Q: The target is a Rap1a immunity protein domain-containing protein from Burkholderiales, possibly just one domain of it. Its sequence is: MRKQMLAVFLGLSATSACHADMTRTWAMSGSDLALALEGKMPTQFHEGEAQRQFSSAYGQAYILGVADDTRGKRWCSSTGILPHEMADRVHTYLSGLSTEQLRGNAASLVGEALQKELPCSQR

The starting design is a 71-residue minibinder: GKYTSKDIEEIIEKNSKELEEGKMTPKQAKEAFKLAEYVLKNKLDRKFMFELLALAFAWAAKNGLESIFFN

Predicted starting complex, target first:
Amino acid sequence: MRKQMLAVFLGLSATSACHADMTRTWAMSGSDLALALEGKMPTQFHEGEAQRQFSSAYGQAYILGVADDTRGKRWCSSTGILPHEMADRVHTYLSGLSTEQLRGNAASLVGEALQKELPCSQR
Amino acid sequence: GKYTSKDIEEIIEKNSKELEEGKMTPKQAKEAFKLAEYVLKNKLDRKFMFELLALAFAWAAKNGLESIFFN
Repeated sequence: MRKQMLAVFLGLSATSACHADMTRTWAMSGSDLALALEGKMPTQFHEGEAQRQFSSAYGQAYILGVADDTRGKRWCSSTGILPHEMADRVHTYLSGLSTEQLRGNAASLVGEALQKELPCSQR
Repeated sequence: GKYTSKDIEEIIEKNSKELEEGKMTPKQAKEAFKLAEYVLKNKLDRKFMFELLALAFAWAAKNGLESIFFN
């Protein structure tokens, strides 16, 4: 009797933990984006140079996509900025955040980073 | 391999124009993401991978539809 009850409880706990994030691939946290930029995001390429290349490209392109959507609204650059320079500034911004802040949405944090680092003109 | 560099350049140009006009569809964004993987797998110029991913993410940022890329 006791042994069977323990097995039932363990089974229920395991299944509940796995479902929350399966459909939210783009709901990246700031920590997920930082890992992507560092070449550490899990990919279909598993491990090795292809995995690192895709991970880094993914993170940089994520930032550029948000940047392209928000240019002239949340950030500006009269002198131009190279894509890798923008990604470096965002990565540095993320590295200064607490663990709790890094749980926030990556797109929101990118917008905040760009607005802080590359503000549009103030009179 | 079904795509040449010229095919990919044409897709990028078309999607970029449609994104600016607000006409890019969720299907196009999903296909741009898959094509970026194709570029890396087939050792095409990695600038295409960057451009395709940036298009897909720019679309997602405008539309807030993050989950559709992986269906």

What is the site like?

A: It centres on a helical stretch including target F54, A57, Y58, A61, Y62 and G65, with loops contributing R24, W26, Q44 and F45. All structures here are computed, so every effect on binding is a prediction rather than a measurement.

Q: The first step changes the binder's L to F at position 40 and M to N at position 49. Before I order it, does it hurt binding?

A: Yes, predicted binding suffers. Neither this variant nor the start has a reliable placement on the target, so contacts cannot explain why. The start remains the current lead.

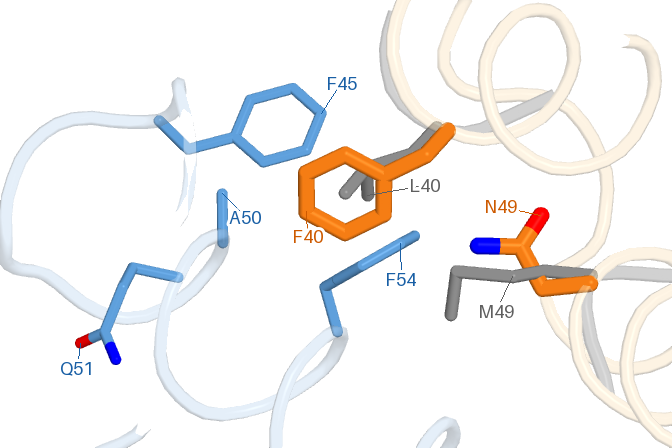
L to F at position 40 and M to N at position 49, with the old binder overlaid on the new pose: old side chains gray, new ones orange, and target F45, A50, Q51 and F54 blue. Here and below, any dashes link polar atoms that lie close in one sampled model; a bond that most other predictions lack is treated as absent in the text.

Q: Up, down or flat: how do F to A at position 57 and S to D at position 67 affect binding?

A: Up, in the prediction, and both carry forward. The binder now settles into place, its third-helix A57 against target Y58, A61 and Y62, while its fourth-helix D67 finds no consistent partner. Removing the bulky ring probably lets the helices approach, though neither substitution is tested alone.

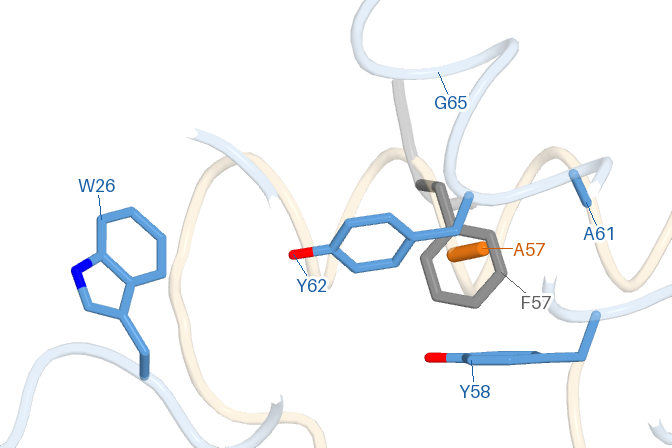
F to A at position 57, with target W26, Y58, A61, Y62 and G65.

Q: After F to L at position 50, does the binder attach better?

A: No, it is predicted to attach less well. Binder F50, in the third helix, only grazes target A57, yet with leucine the placement becomes uncertain. That light contact hardly explains the loss.

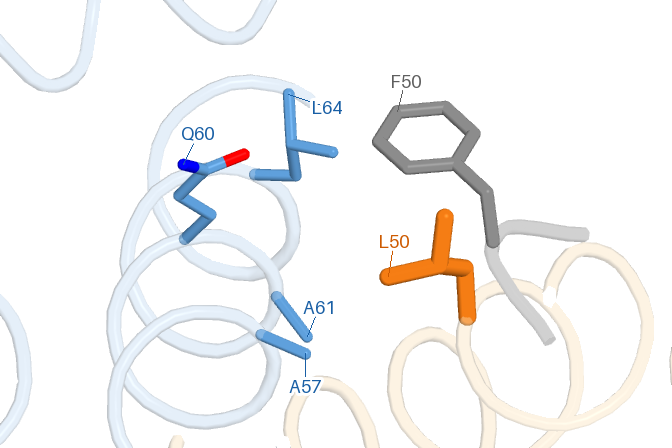
F to L at position 50, with target A57, Q60, A61 and L64.

Q: With A to S at position 36 and F to N at position 70, is it a poorer binder than the current lead?

A: Yes, far poorer as modelled, with no dependable docking. Binder A36, in the second helix, rests on target F54, while binder F70 has no stable contact. Serine may suit that aromatic face badly, but either substitution could be responsible.

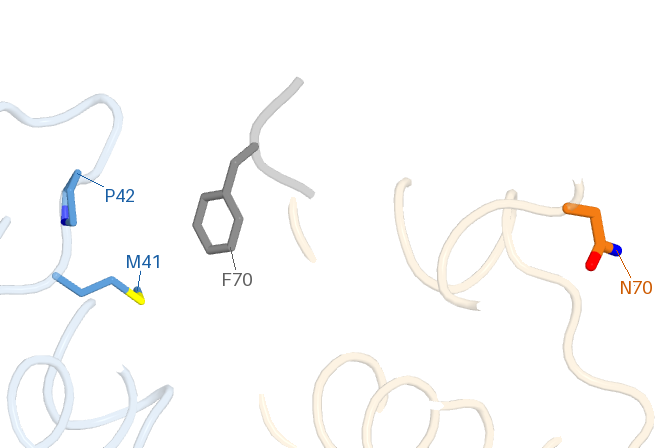
F to N at position 70, overlaid on the earlier pose, with target M41 and P42.

Q: Evaluate L to F at position 53: better, worse or equivalent?

A: A much worse predicted binder. The third helix's L53 nestles among target F54, A57 and Y58, and phenylalanine leaves no clear binding arrangement. A larger, rigid ring probably cannot fit there.

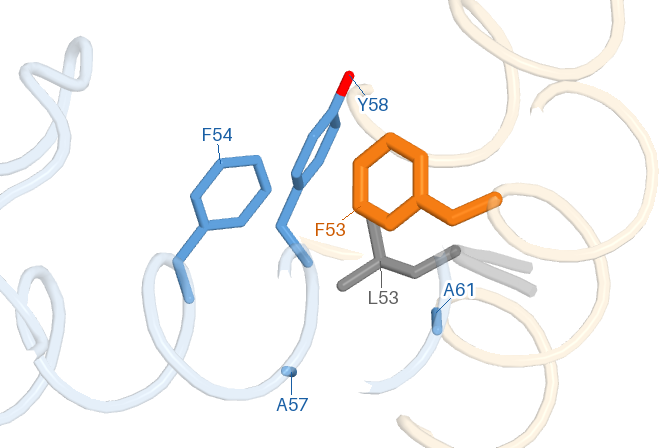
L to F at position 53, with target F54, A57, Y58 and A61.

Q: Would dropping the variant with L to Y at position 40 and A to V at position 61 mean missing a better binder?

A: No, expected binding declines sharply, and the docking becomes unreliable. Binder L40 lies against target F45, A50 and F54, and binder A61 against target Y62 and V66. Both substitutions add bulk, so either may crowd the interface.

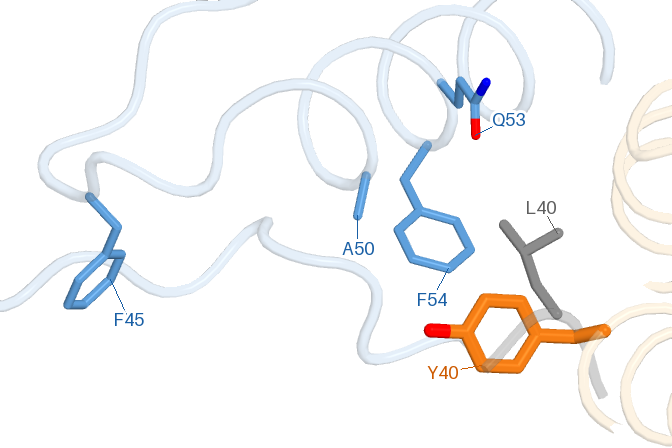
L to Y at position 40, with target F45, A50, Q53 and F54.

Q: Before I order E to D at position 37, does it hurt binding?

A: Yes, predicted binding suffers badly. The second helix's E37 hydrogen-bonds to target Q44 and leans on target F54. Aspartate keeps the charge but yields no settled complex, suggesting that glutamate's extra reach matters.

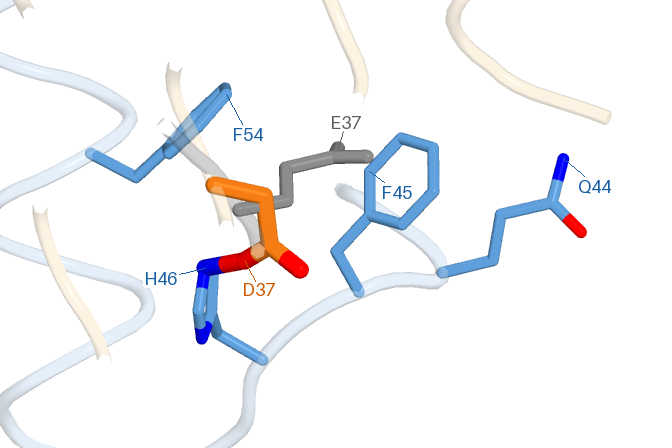
E to D at position 37, with target Q44, F45, H46 and F54.

Q: Up, down or flat for A to T at position 58?

A: Up, as computed, and it joins the current lead. Alanine brushes target G65, whereas threonine brushes target A61 too. The binder shifts: its A61 gains target G65, while its L53 loses target A57 and Y58. A slightly larger side chain plausibly fills space over these small target residues.

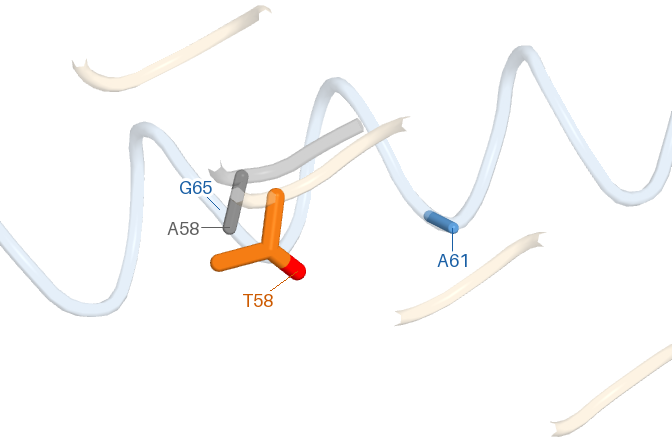
A to T at position 58, with target A61 and G65.

Q: After R to P at position 46 and M to I at position 49, does it attach better?

A: No, far less well in the prediction. Binder R46's hydrogen bond to target Q53 disappears, while isoleucine keeps methionine's contact with target F54. As the pose moves, binder F50 gains target A61 and binder L40 loses target A50. Proline may also disturb the third helix, but the two substitutions' effects cannot be separated.

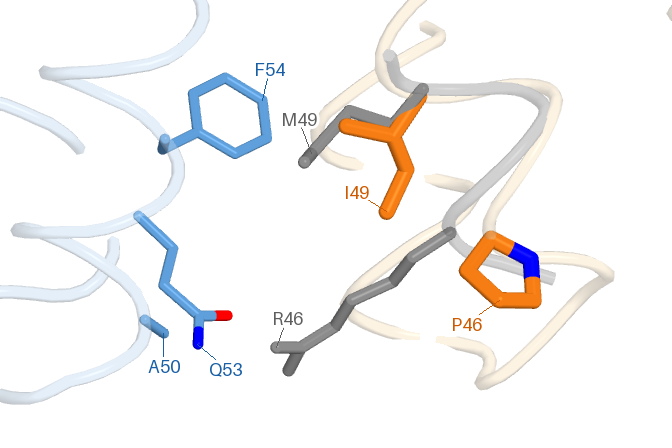
R to P at position 46 and M to I at position 49, with target A50, Q53 and F54.

Q: Does F to L at position 50, now alongside binder T58, give a poorer binder than the current lead?

A: Yes, a far poorer one by prediction. Binder F50 now sits against target A57, and leucine again leaves the docking unresolved. The broad ring seems to offer something a smaller hydrophobic group cannot.

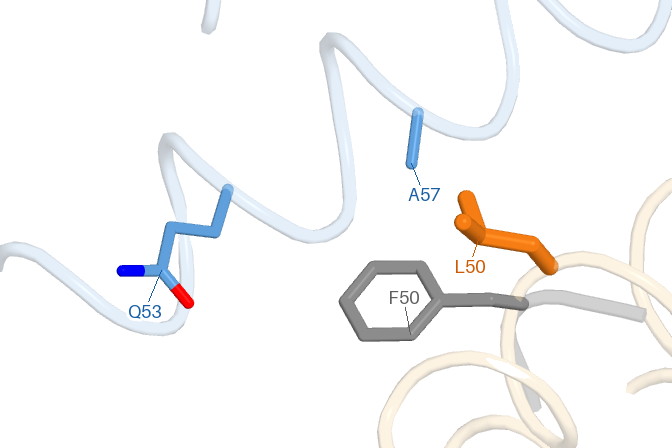
F to L at position 50, with target Q53 and A57.

Q: Evaluate K to Y at position 62: better, worse or equivalent?

A: Much worse, as modelled. Both side chains touch target D69, but the binder moves. Its F50 and L53 gain packing, while its R46, W59 and A60 lose target Q53, W26 and Y62 respectively. Lysine's positive charge probably suits the acidic neighbour better.

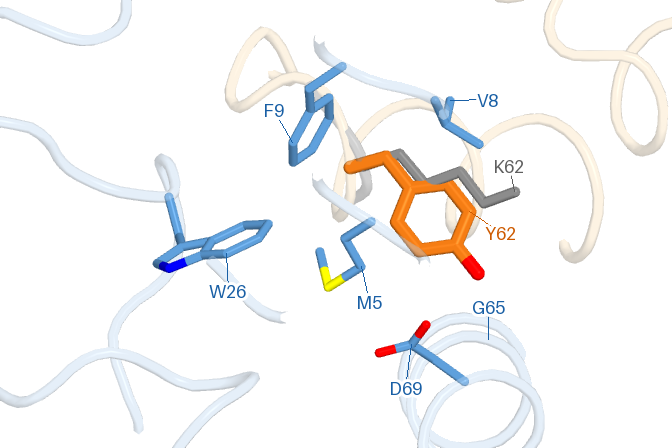
K to Y at position 62, old binder overlaid on the new pose, with target W26, G65 and D69.

Q: If I drop L to F at position 40 paired with K to N at position 62, do I miss a better binder?

A: No, computed binding falls steeply, and no convincing pose remains. A ring may overcrowd leucine's place among target F45, A50 and F54, while asparagine removes the charge beside target D69. Either could account for it.

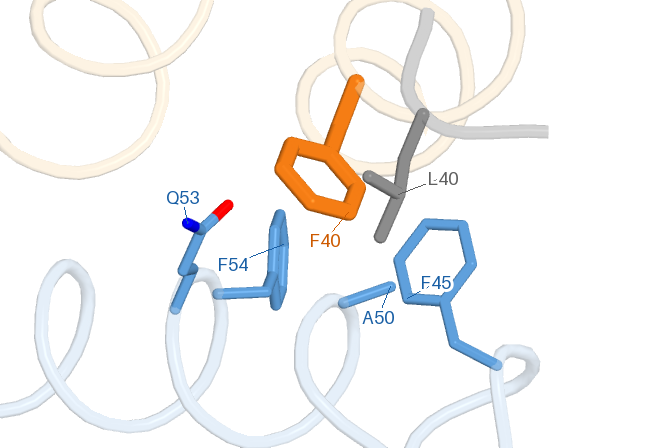
L to F at position 40, with target F45, A50, Q53 and F54.

Q: Before A to Q at position 57 goes on the order sheet, does it hurt binding?

A: Yes, a large loss is predicted. Glutamine still meets target Y58, A61 and Y62, but the binder repositions. Despite new contacts elsewhere, its A36, W59 and A60 lose target F54, W26 and Y62 respectively. This spot seems to have room only for something small.

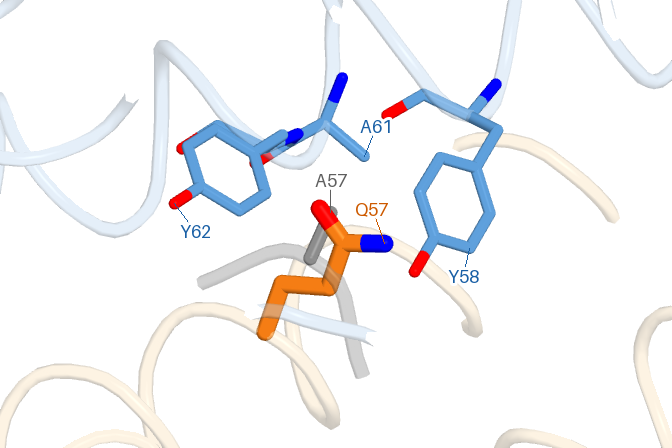
A to Q at position 57, with target Y58, A61 and Y62.

Q: Up, down or flat for G to H at position 1 with Q to E at position 28?

A: Down, by prediction. Neither the binder's terminal loop position nor its second-helix one holds a target contact, before or after. A shift brings binder L53 onto target A57, but the contacts leave the decline unexplained.

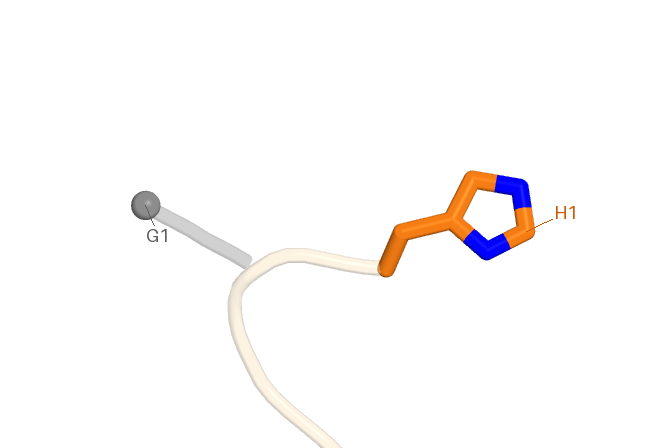
G to H at position 1, old binder overlaid on the new pose, with no target residue near enough to draw.

Q: After R to Y at position 46 and F to D at position 50, does it attach better?

A: No, it is expected to attach far less well, and its placement is unclear. The step removes both the arginine bonded to target Q53 and the ring on target A57. A charge against that nonpolar surface is probably costly, though its share is unknown.

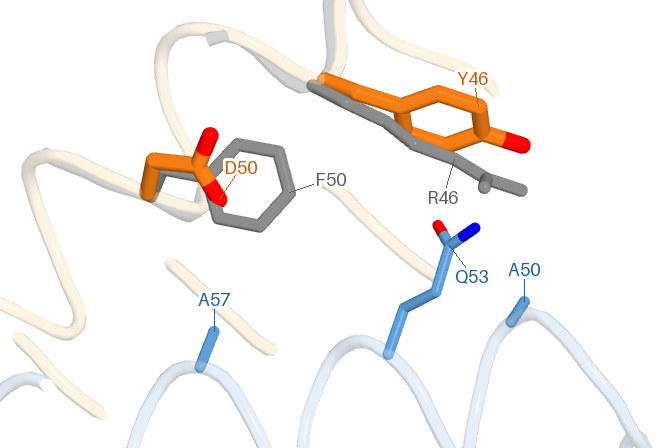
R to Y at position 46 and F to D at position 50, overlaid on the earlier pose, with target A50, Q53 and A57.

Q: Does K to S at position 62 give a poorer binder than the current lead?

A: Yes, far poorer as computed, without a trustworthy pose. Serine lacks both lysine's reach and its charge beside target D69. Since tyrosine keeps that contact and also fares badly, charge may be what counts.

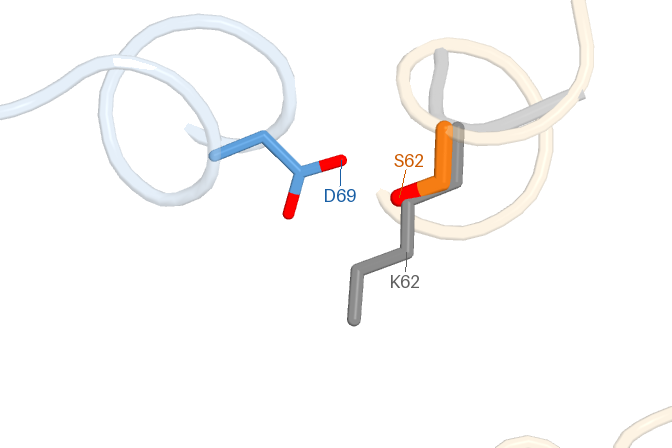
K to S at position 62, overlaid on the earlier pose, with target D69.

Q: Evaluate A to V at position 54: better, worse or equivalent?

A: A much better predicted binder, which becomes the current lead. Alanine only skims target A61, whereas valine presses against it. The binder shifts, bringing its F50 onto target Q60, A61 and L64. That nonpolar packing apparently outweighs the losses: binder A60 and A61 leave target Y62 and G65, and binder G64 loses a backbone hydrogen bond to target N105.

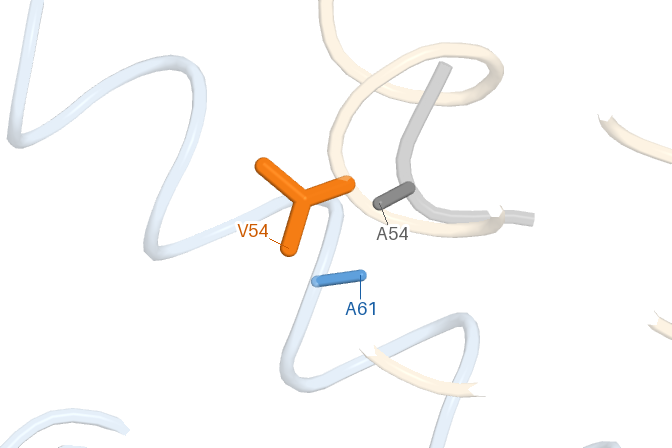
A to V at position 54, with target A61.

Q: Would dropping L to A at position 40 mean missing a better binder?

A: No, predicted binding declines greatly. Alanine keeps target F45 but loses A50 and F54, and binder F50 slips off target Q60, A61 and L64. Leucine probably fills this patch and steadies the wider interface.

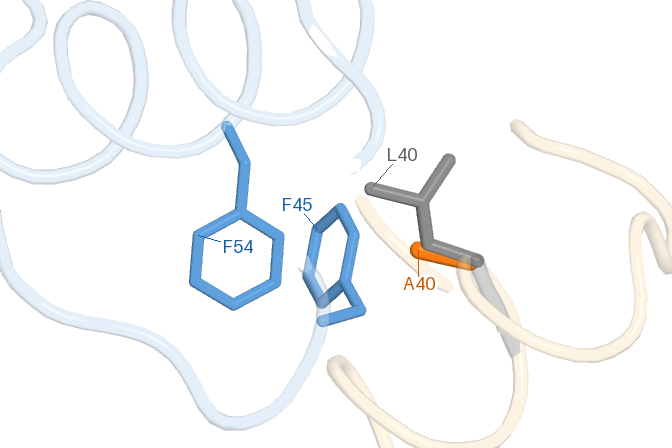
L to A at position 40, old binder overlaid on the new pose, with target F45 and F54.

Q: Before I order F to I at position 33 with D to Q at position 67, do they hurt binding?

A: Yes, modelled binding suffers heavily. The second helix's F33 lies against target F54 and Y58, which isoleucine scarcely reaches. Binder D67 by now forms a salt bridge with target R24, which glutamine loses. Binder F69 also leaves target Y58, while binder L65 gains target A107. Either the lost ring or the lost charge could be responsible.

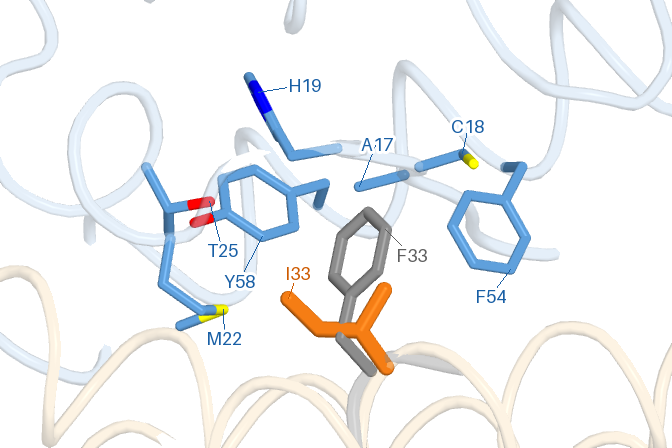
F to I at position 33, old binder overlaid on the new pose, with target residues including F54 and Y58.

Q: Which design comes out best overall?

A: The one carrying A to V at position 54, F to A at position 57, A to T at position 58 and S to D at position 67. It has a confidently modelled interface and is predicted to bind far better than the start. Its sequence is: GKYTSKDIEEIIEKNSKELEEGKMTPKQAKEAFKLAEYVLKNKLDRKFMFELLVLAATWAAKNGLEDIFFN

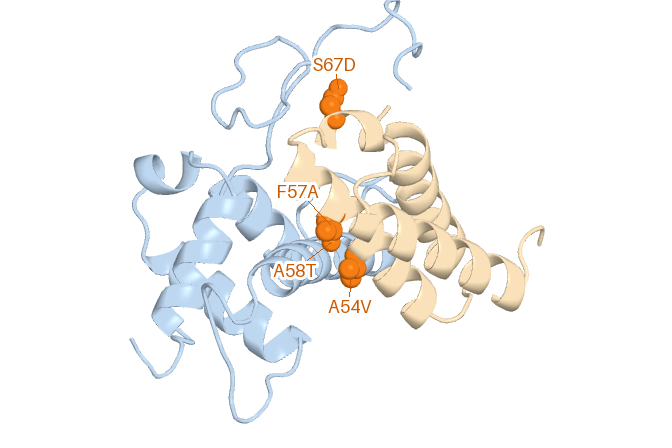
The whole final complex, with the target pale blue, the binder pale orange and side chains that differ from the start as orange spheres.

Q: What does this target want from a binder?

A: The predictions favor a closely sized, mostly nonpolar core. Binder F33, A36, L40, M49 and L53 surround target F54, with leucine preferred at positions 40 and 53. Along the target helix, they favor a ring at binder position 50, valine at 54, tiny alanine at 57 and threonine at 58.

Around that core, they favor polar side chains with the reach or charge to match their partners: binder E37 with target Q44, binder R46 with target Q53, binder K62 with target D69, and binder D67 with target R24. The evidence for binder F33, A36, R46, M49 and D67 is less direct, since each changes only in paired substitutions.

They disfavor extra bulk at binder positions 53 and 57, smaller side chains at 37, 40 and 50, and losing the positive charge at 62.